A tyrosine on a short helix, with a phenylalanine and an arginine nearby, marked the site studied on this target, a DUF411 domain-containing protein from Alphaproteobacteria. The binder was a nanobody (VHH) of 121 residues.

Target: MQIDRRAVLVAIGAAVAIGGRGRAEDKPLVTVYKDPSCDCCDAWIGHIEGAGFPTKVVQTAGMSELKFNLRVPYTVRACHTAIVADYLVEGHVPAEAIVRLLAEKPVLKGGLAVPGMPVGSPGMEMPGTAPEEYDVLLFGDGEPRRFMRFRGGERI

Starting nanobody: QVQLVESGGGSVQAGGSLRLSCAASGVTSSIGDMGWFRQAPGKQREFVAAISVRSGITYYADSVKGRFTITRDNAKNTMYLQMDSLKPEDTAVYYCNALAYSSSGGLYHYWGQGTQVTVSS

Folding the sequences together gives this model.
Amino acid sequence: MQIDRRAVLVAIGAAVAIGGRGRAEDKPLVTVYKDPSCDCCDAWIGHIEGAGFPTKVVQTAGMSELKFNLRVPYTVRACHTAIVADYLVEGHVPAEAIVRLLAEKPVLKGGLAVPGMPVGSPGMEMPGTAPEEYDVLLFGDGEPRRFMRFRGGERI
Amino acid sequence: QVQLVESGGGSVQAGGSLRLSCAASGVTSSIGDMGWFRQAPGKQREFVAAISVRSGITYYADSVKGRFTITRDNAKNTMYLQMDSLKPEDTAVYYCNALAYSSSGGLYHYWGQGTQVTVSS
């Protein structure tokens, strides 16, 4: 737990300058479960790291059982499953959507999903091919529903 | 890489039963899950039931719980849907789906061609 020391005691010495230190909010760890052979999963991880999230990668051949045990709905399943804070992130979810999820903090046992592998989604860029439009779905409270919509990497 | 063939569709009266089959062929060792979907005319395709290949754990859409039973014969790579207490609103084309993890990275949905189920009043 970081403690904000702004306004704490005028320290005698230059090391504690008035003007304070604001709290820096670090992005939470994204734990990514993937099949060892999944290259598009690795590319997605690169996007997530580029957005400032630390990552931990856990390779497993048991992705089907993992998704079942985590209650990822069949209809939203994709190549990889990530955990960030108390939420699941299924598939090629843009970092912007994860940031919004973490800011909104909905009360549910689920998270965000991009089903399948839409062309142009983060980690699925294909030069020379028009990017697909796709929904980012929120799941874990009733039926999955649209949270955001993208074309490739751009919100629309 | 994975091919799916449905069978067992047909017409029944309300309250009747049907049993659908979905035989998988090709690179079946890559299949992690199988499921059933349905699409009525003018409606979106909707989830019906699924089964995990390894664990045998099943789950169902609320609209079919207690009436439909999904099972799988691992040796035959065949999934079944026993549909009991059928209602007119169960009328749809039923599609088999398989989720397969490819060696080139990705999870793929494979679909069958569909089989018609018609439930008359």

Every structure and every effect on binding came from computer prediction, not from measurement. Numbering ran sequentially along each chain, without an antibody scheme. Each mutant carried substitutions in the nanobody and was compared with the parent, the best design up to that point.

At the start, the target's helical Y74 was surrounded by nanobody F37, F47, A50, N97 and L99. CDR2 lay against target F68, while CDR3 reached target A78, C79 and M117.

The first mutant carried G32->D in CDR1, where the glycine grazed target S64. Swapped into the parent, the substitution was predicted to impair binding. No reliable bound arrangement emerged. Aspartate may have been unwelcome near the acidic target E65.

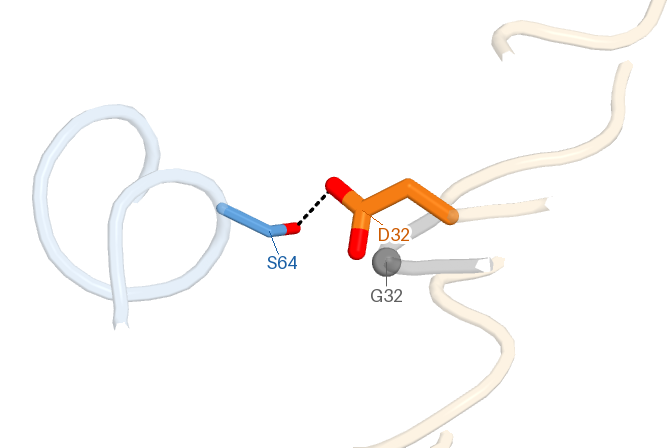
G32->D beside target S64, with the old side chain gray, the new one orange and target residues blue. Dashes in these pictures mark polar contacts in a single prediction; the text counts only contacts that most of the models share.

Next came D33->H/Y101->R. D33 in CDR1 hydrogen-bonded to target S64 and formed a salt bridge with target R77, while Y101 in CDR3 rested on target M63. Following these substitutions, the nanobody was expected to bind far less tightly. Its placement became uncertain. Histidine could not supply the salt bridge's negative charge, but either change could have been responsible.

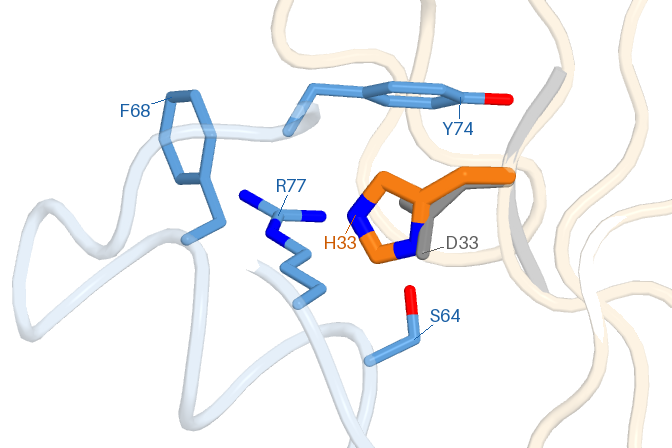
D33->H, laid onto the parent's pose, with target S64, F68, Y74 and R77.

S104->G removed a CDR3 side chain that brushed target S37 and D39. The mutant was predicted to stick about as well as the parent, which was retained. Glycine skimmed the same residues and target C38, suggesting that the serine had contributed little here.

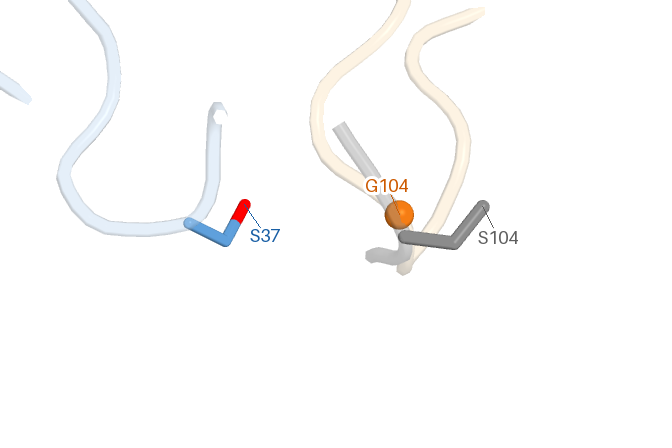
S104->G near target S37.

L107->Y replaced a CDR3 leucine nestled against target A78 and C79. This rendered the modelled nanobody less sticky. No dependable complex was found, perhaps because the long, rigid ring did not fit where leucine had.

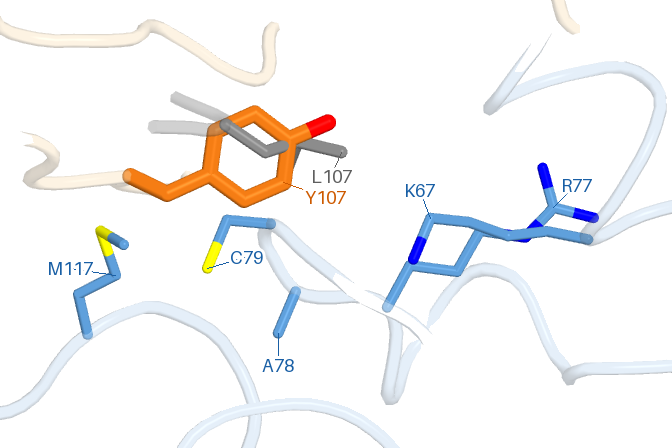
L107->Y with target K67, R77, A78, C79 and M117.

D33->L/S52->T changed the partner of target S64 and R77, along with a CDR2 serine at the edge of target S64. Given this pair, the mutant was expected to fall far short of the parent. It had no well-defined docking position. Removing the aspartate again coincided with a large loss, consistent with an important salt bridge, though again it was not changed alone.

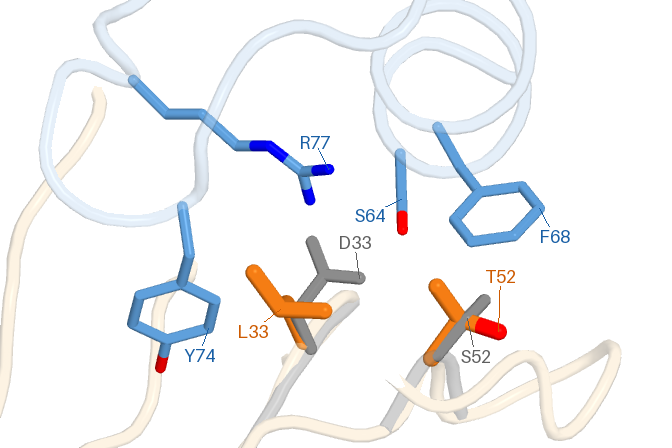
D33->L/S52->T, laid onto the parent's pose, with target S64, F68, Y74 and R77.

G32->S/S104->G combined two peripheral positions, one near target S64 and the other near target S37 and D39. Together they boosted predicted binding, and this mutant became the parent. Both new residues made only glancing contact. Elsewhere, nanobody S55 gained a backbone hydrogen bond to target E65, while G35 and N97 lost theirs to target Y74. Since S104->G alone had been neutral, the gain probably came from S32 or the combination, possibly through altered loop shape.

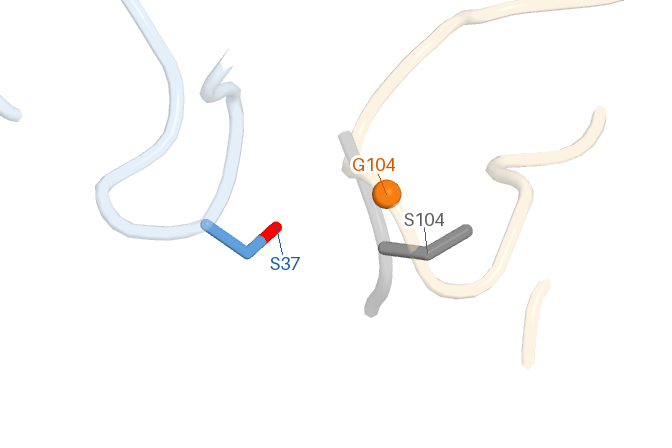
S104->G from the double mutant, near target S37.

In I57->F/H109->Y, the CDR2 isoleucine had leaned on target F68 and the CDR3 histidine on target Y74. Following this enlargement, the nanobody was expected to bind much less tightly. F57 touched target E65 and F68, and Y109 hydrogen-bonded to the backbone of target Y74, T75 and R77. However, nanobody D33 lost its salt bridge and S52 its hydrogen bond to target S64. The added bulk may have won new contacts by displacing more useful ones.

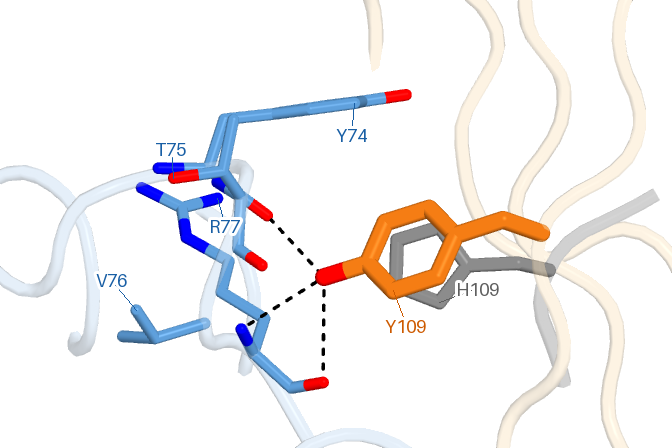
H109->Y with target Y74, T75, V76 and R77.

S102->D altered a CDR3 residue with no persistent target contact. The mutant was predicted to stick better than the parent and took its place. Aspartate made no lasting contact either, although nanobody R54 now met target A61 and I57 met target E65. The effect was presumably indirect, and the contacts did not establish its cause.

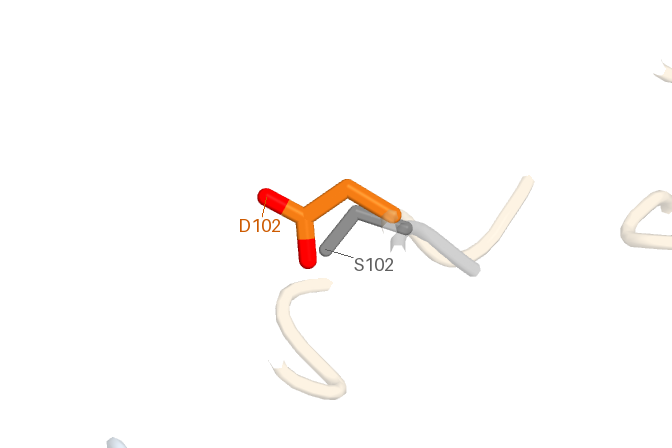
S102->D, with no target residue close enough to be drawn.

S52->T/L99->D changed a serine now hydrogen-bonded to target S64 and a CDR3 leucine lying against target Y74 and R77. The pair rendered the modelled nanobody far less sticky, with no trustworthy pose. Although aspartate might seem suited to a nearby arginine, it gave up leucine's nonpolar surface and would be costly to bury. The threonine's share remained unknown.

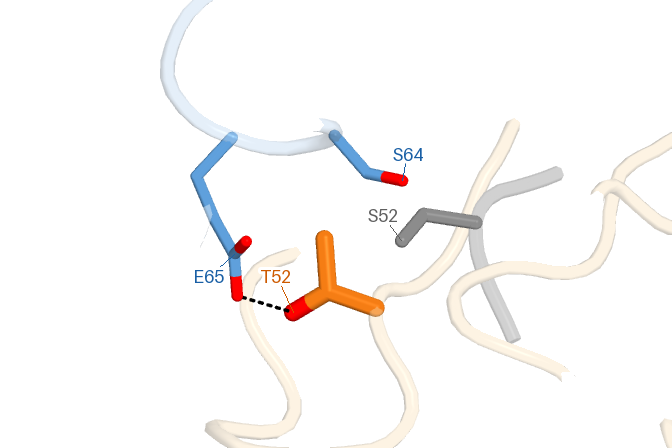
S52->T with target S64 and E65.

I57->V/G104->S shortened the isoleucine contacting target E65 and F68 and replaced a glycine whose backbone now hydrogen-bonded to that of target D39. Given both, the mutant was expected to fall well below the parent. Valine reached only F68, and serine made just fleeting contacts with target S37, C38 and D39. Either the shorter reach or the lost hydrogen bond could have mattered.

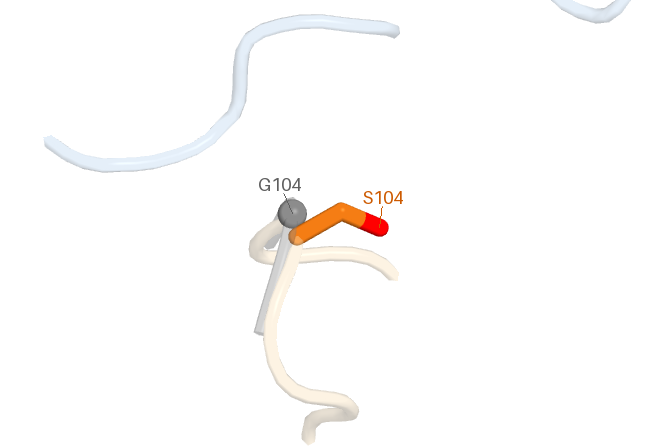
G104->S, with no target residue close enough to be drawn.

R54->S removed a CDR2 arginine that lay against target A61 and hydrogen-bonded to its backbone. Swapped in, it left predicted binding essentially unaltered, and the parent stayed. Serine had no stable contact, while nanobody N97 recovered its backbone hydrogen bond to target Y74. The arginine's contacts were apparently dispensable or compensated for.

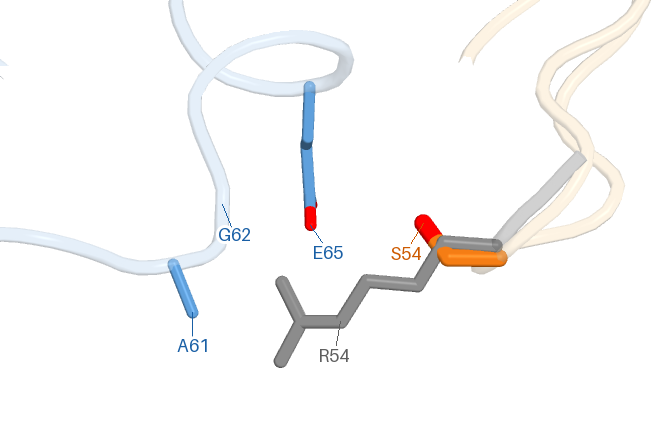
R54->S with target A61, G62 and E65.

L99->N changed only the leucine against target Y74 and R77. After this substitution, the nanobody was expected to bind far less tightly, and it could not be placed reliably. Asparagine is close to leucine in size and uncharged, so the result suggested a need for hydrophobic surface, in agreement with the earlier aspartate mutant.

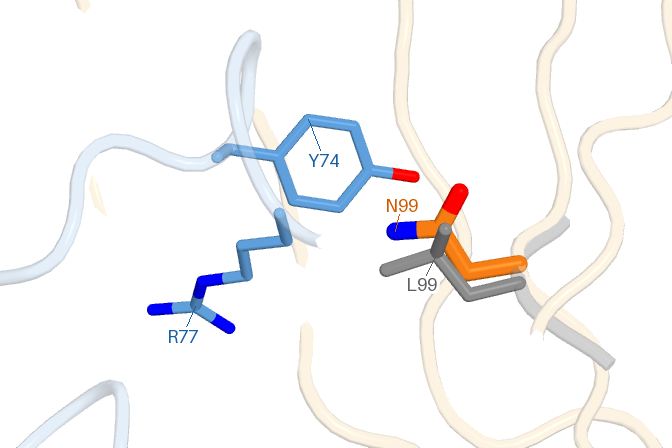
L99->N with target Y74 and R77.

S52->I replaced the hydroxyl that bonded to target S64 with a larger hydrocarbon side chain. The mutant was predicted to stick far better and became the parent. Isoleucine packed against target S64, E65 and F68, and nanobody N97 regained its backbone hydrogen bond to target Y74, though I57 lost touch with target E65. Covering this helix face probably outweighed one hydrogen bond. Threonine, smaller and polar, had only been tried with other changes and offered no clean comparison.

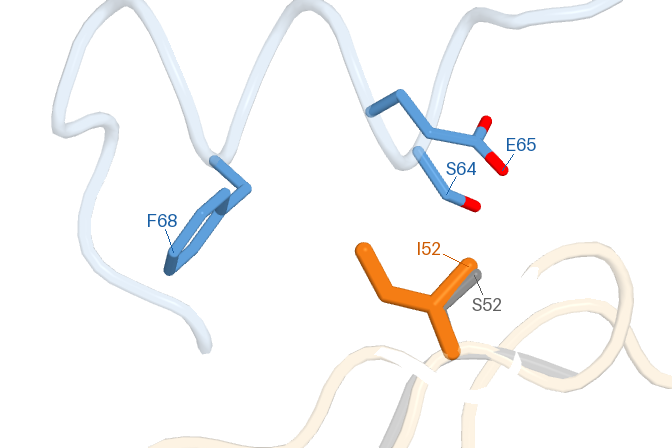
S52->I with target S64, E65 and F68.

Y108->R exchanged a CDR3 ring resting on target M117. It rendered the modelled nanobody neither more nor less sticky, and was not kept. Arginine also lay against M117, its aliphatic stem plausibly standing in for the ring.

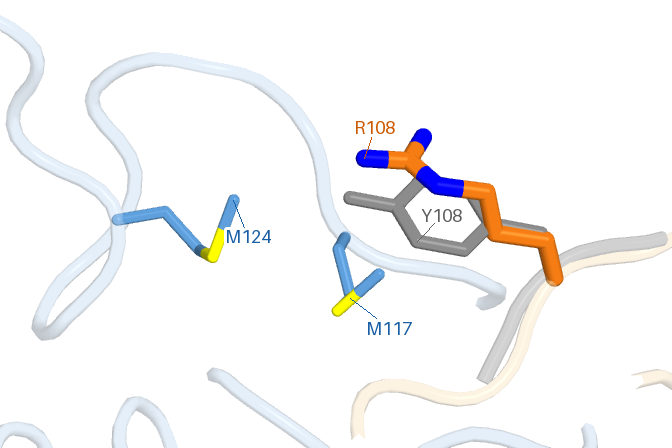
Y108->R with target M117 and M124.

A50->L enlarged a small CDR2 residue touching target Y74. Given leucine here, the mutant was expected to trail the parent by a wide margin. L50 still met Y74, but nanobody G35 lost its backbone hydrogen bond to that tyrosine, and S55 and I57 lost their packing with target E65 and F68, respectively. Extra volume probably pushed the surfaces apart.

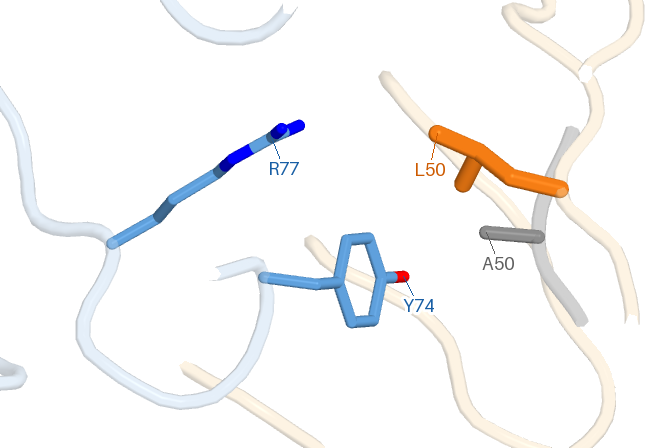
A50->L with target Y74 and R77.

Y101->F removed the hydroxyl from a CDR3 tyrosine that by now only grazed target M63. Introduced into the parent, it severely impaired predicted binding. Phenylalanine held no consistent contact, and the same G35, S55 and I57 interactions disappeared as others formed, including nanobody A50 against target F68. The hydroxyl may have supported the loop's shape, but its slight target contact did not explain so large an effect.

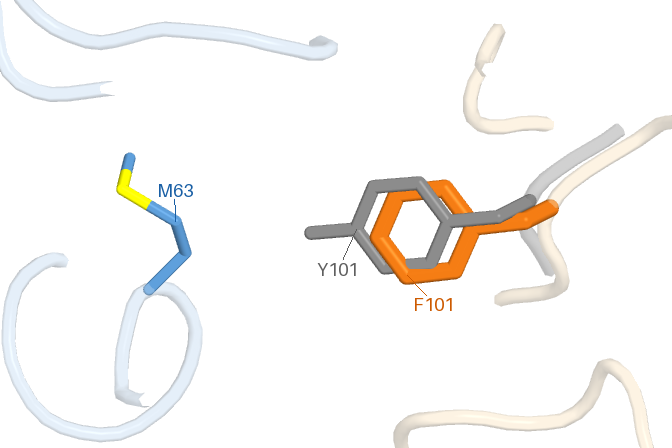
Y101->F near target M63.

Y59->L/A98->T replaced a CDR2 tyrosine that packed against target F68 and hydrogen-bonded to target R77, plus a CDR3 alanine at the margin of target Y74. With both in place, the nanobody was expected to bind much less tightly. Leucine kept the packing without the hydrogen bond, and threonine remained marginal. Backbone hydrogen bonds from nanobody G35 and N97 to target Y74, and from H109 to target R77, also vanished. Losing the tyrosine hydroxyl was a plausible cause, but was not tested separately.

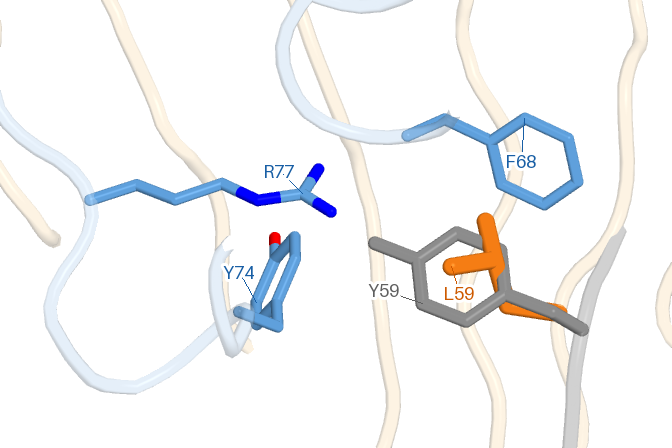
Y59->L with target F68, Y74 and R77.

N97->V changed a CDR3 asparagine that both packed against and hydrogen-bonded to target Y74. The mutant was predicted to stick far worse than the parent. Valine retained only the packing, while nanobody G35 and H109 also lost interactions with Y74. That tyrosine evidently needed polar partners as well as nonpolar cover.

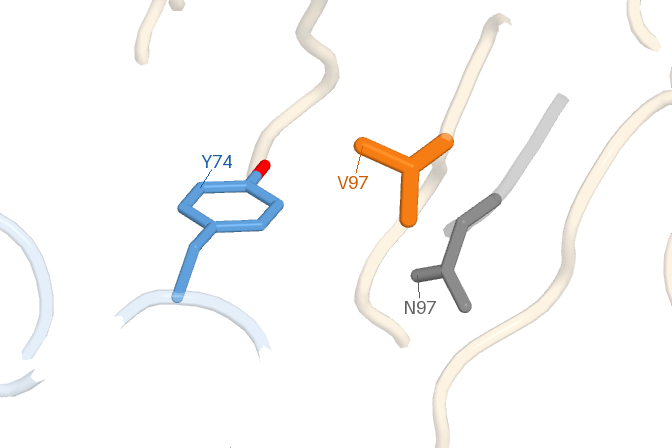
N97->V beside target Y74.

The best design overall carried G32->S/S52->I/S102->D/S104->G. It was predicted to bind far better than the starting nanobody, with a confidently modelled interface.

Final nanobody: QVQLVESGGGSVQAGGSLRLSCAASGVTSSISDMGWFRQAPGKQREFVAAIIVRSGITYYADSVKGRFTITRDNAKNTMYLQMDSLKPEDTAVYYCNALAYDSGGGLYHYWGQGTQVTVSS

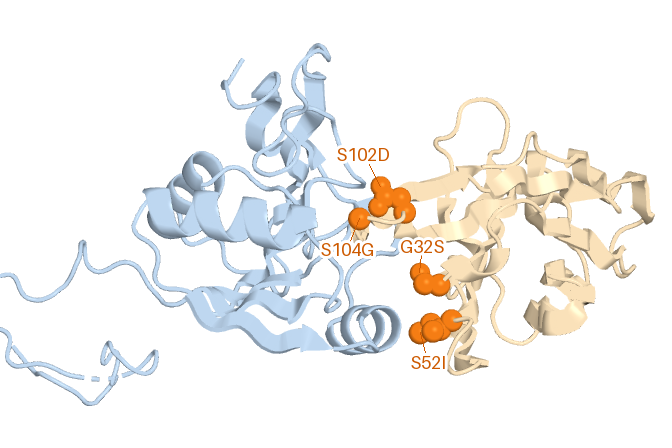
The final complex, with the target pale blue, the nanobody pale orange and side chains differing from the start as orange spheres.

For this target, the predictions favored a close-fitting pocket around its Y74: aromatic walls at nanobody positions 37 and 47, a small residue at 50, hydrophobic leucine at 99, and hydrogen bonds from N97 and the G35 backbone. The target's S64, E65 and F68 face favored isoleucine at nanobody position 52, flanked by I57 and Y59. Target R77 was paired with the nanobody's D33 charge and Y59 hydroxyl, though neither was tested alone.

In CDR3, the predictions favored tyrosine at 101, aspartate at 102 and leucine at 107, with glycine at 104 offering a backbone bond to target D39. Nanobody position 54 tolerated serine, and 108 tolerated arginine. The changes to avoid were extra bulk at 50 or 107, aspartate at 32, a polar residue at 99, and removal of the polar groups at 97 and 101.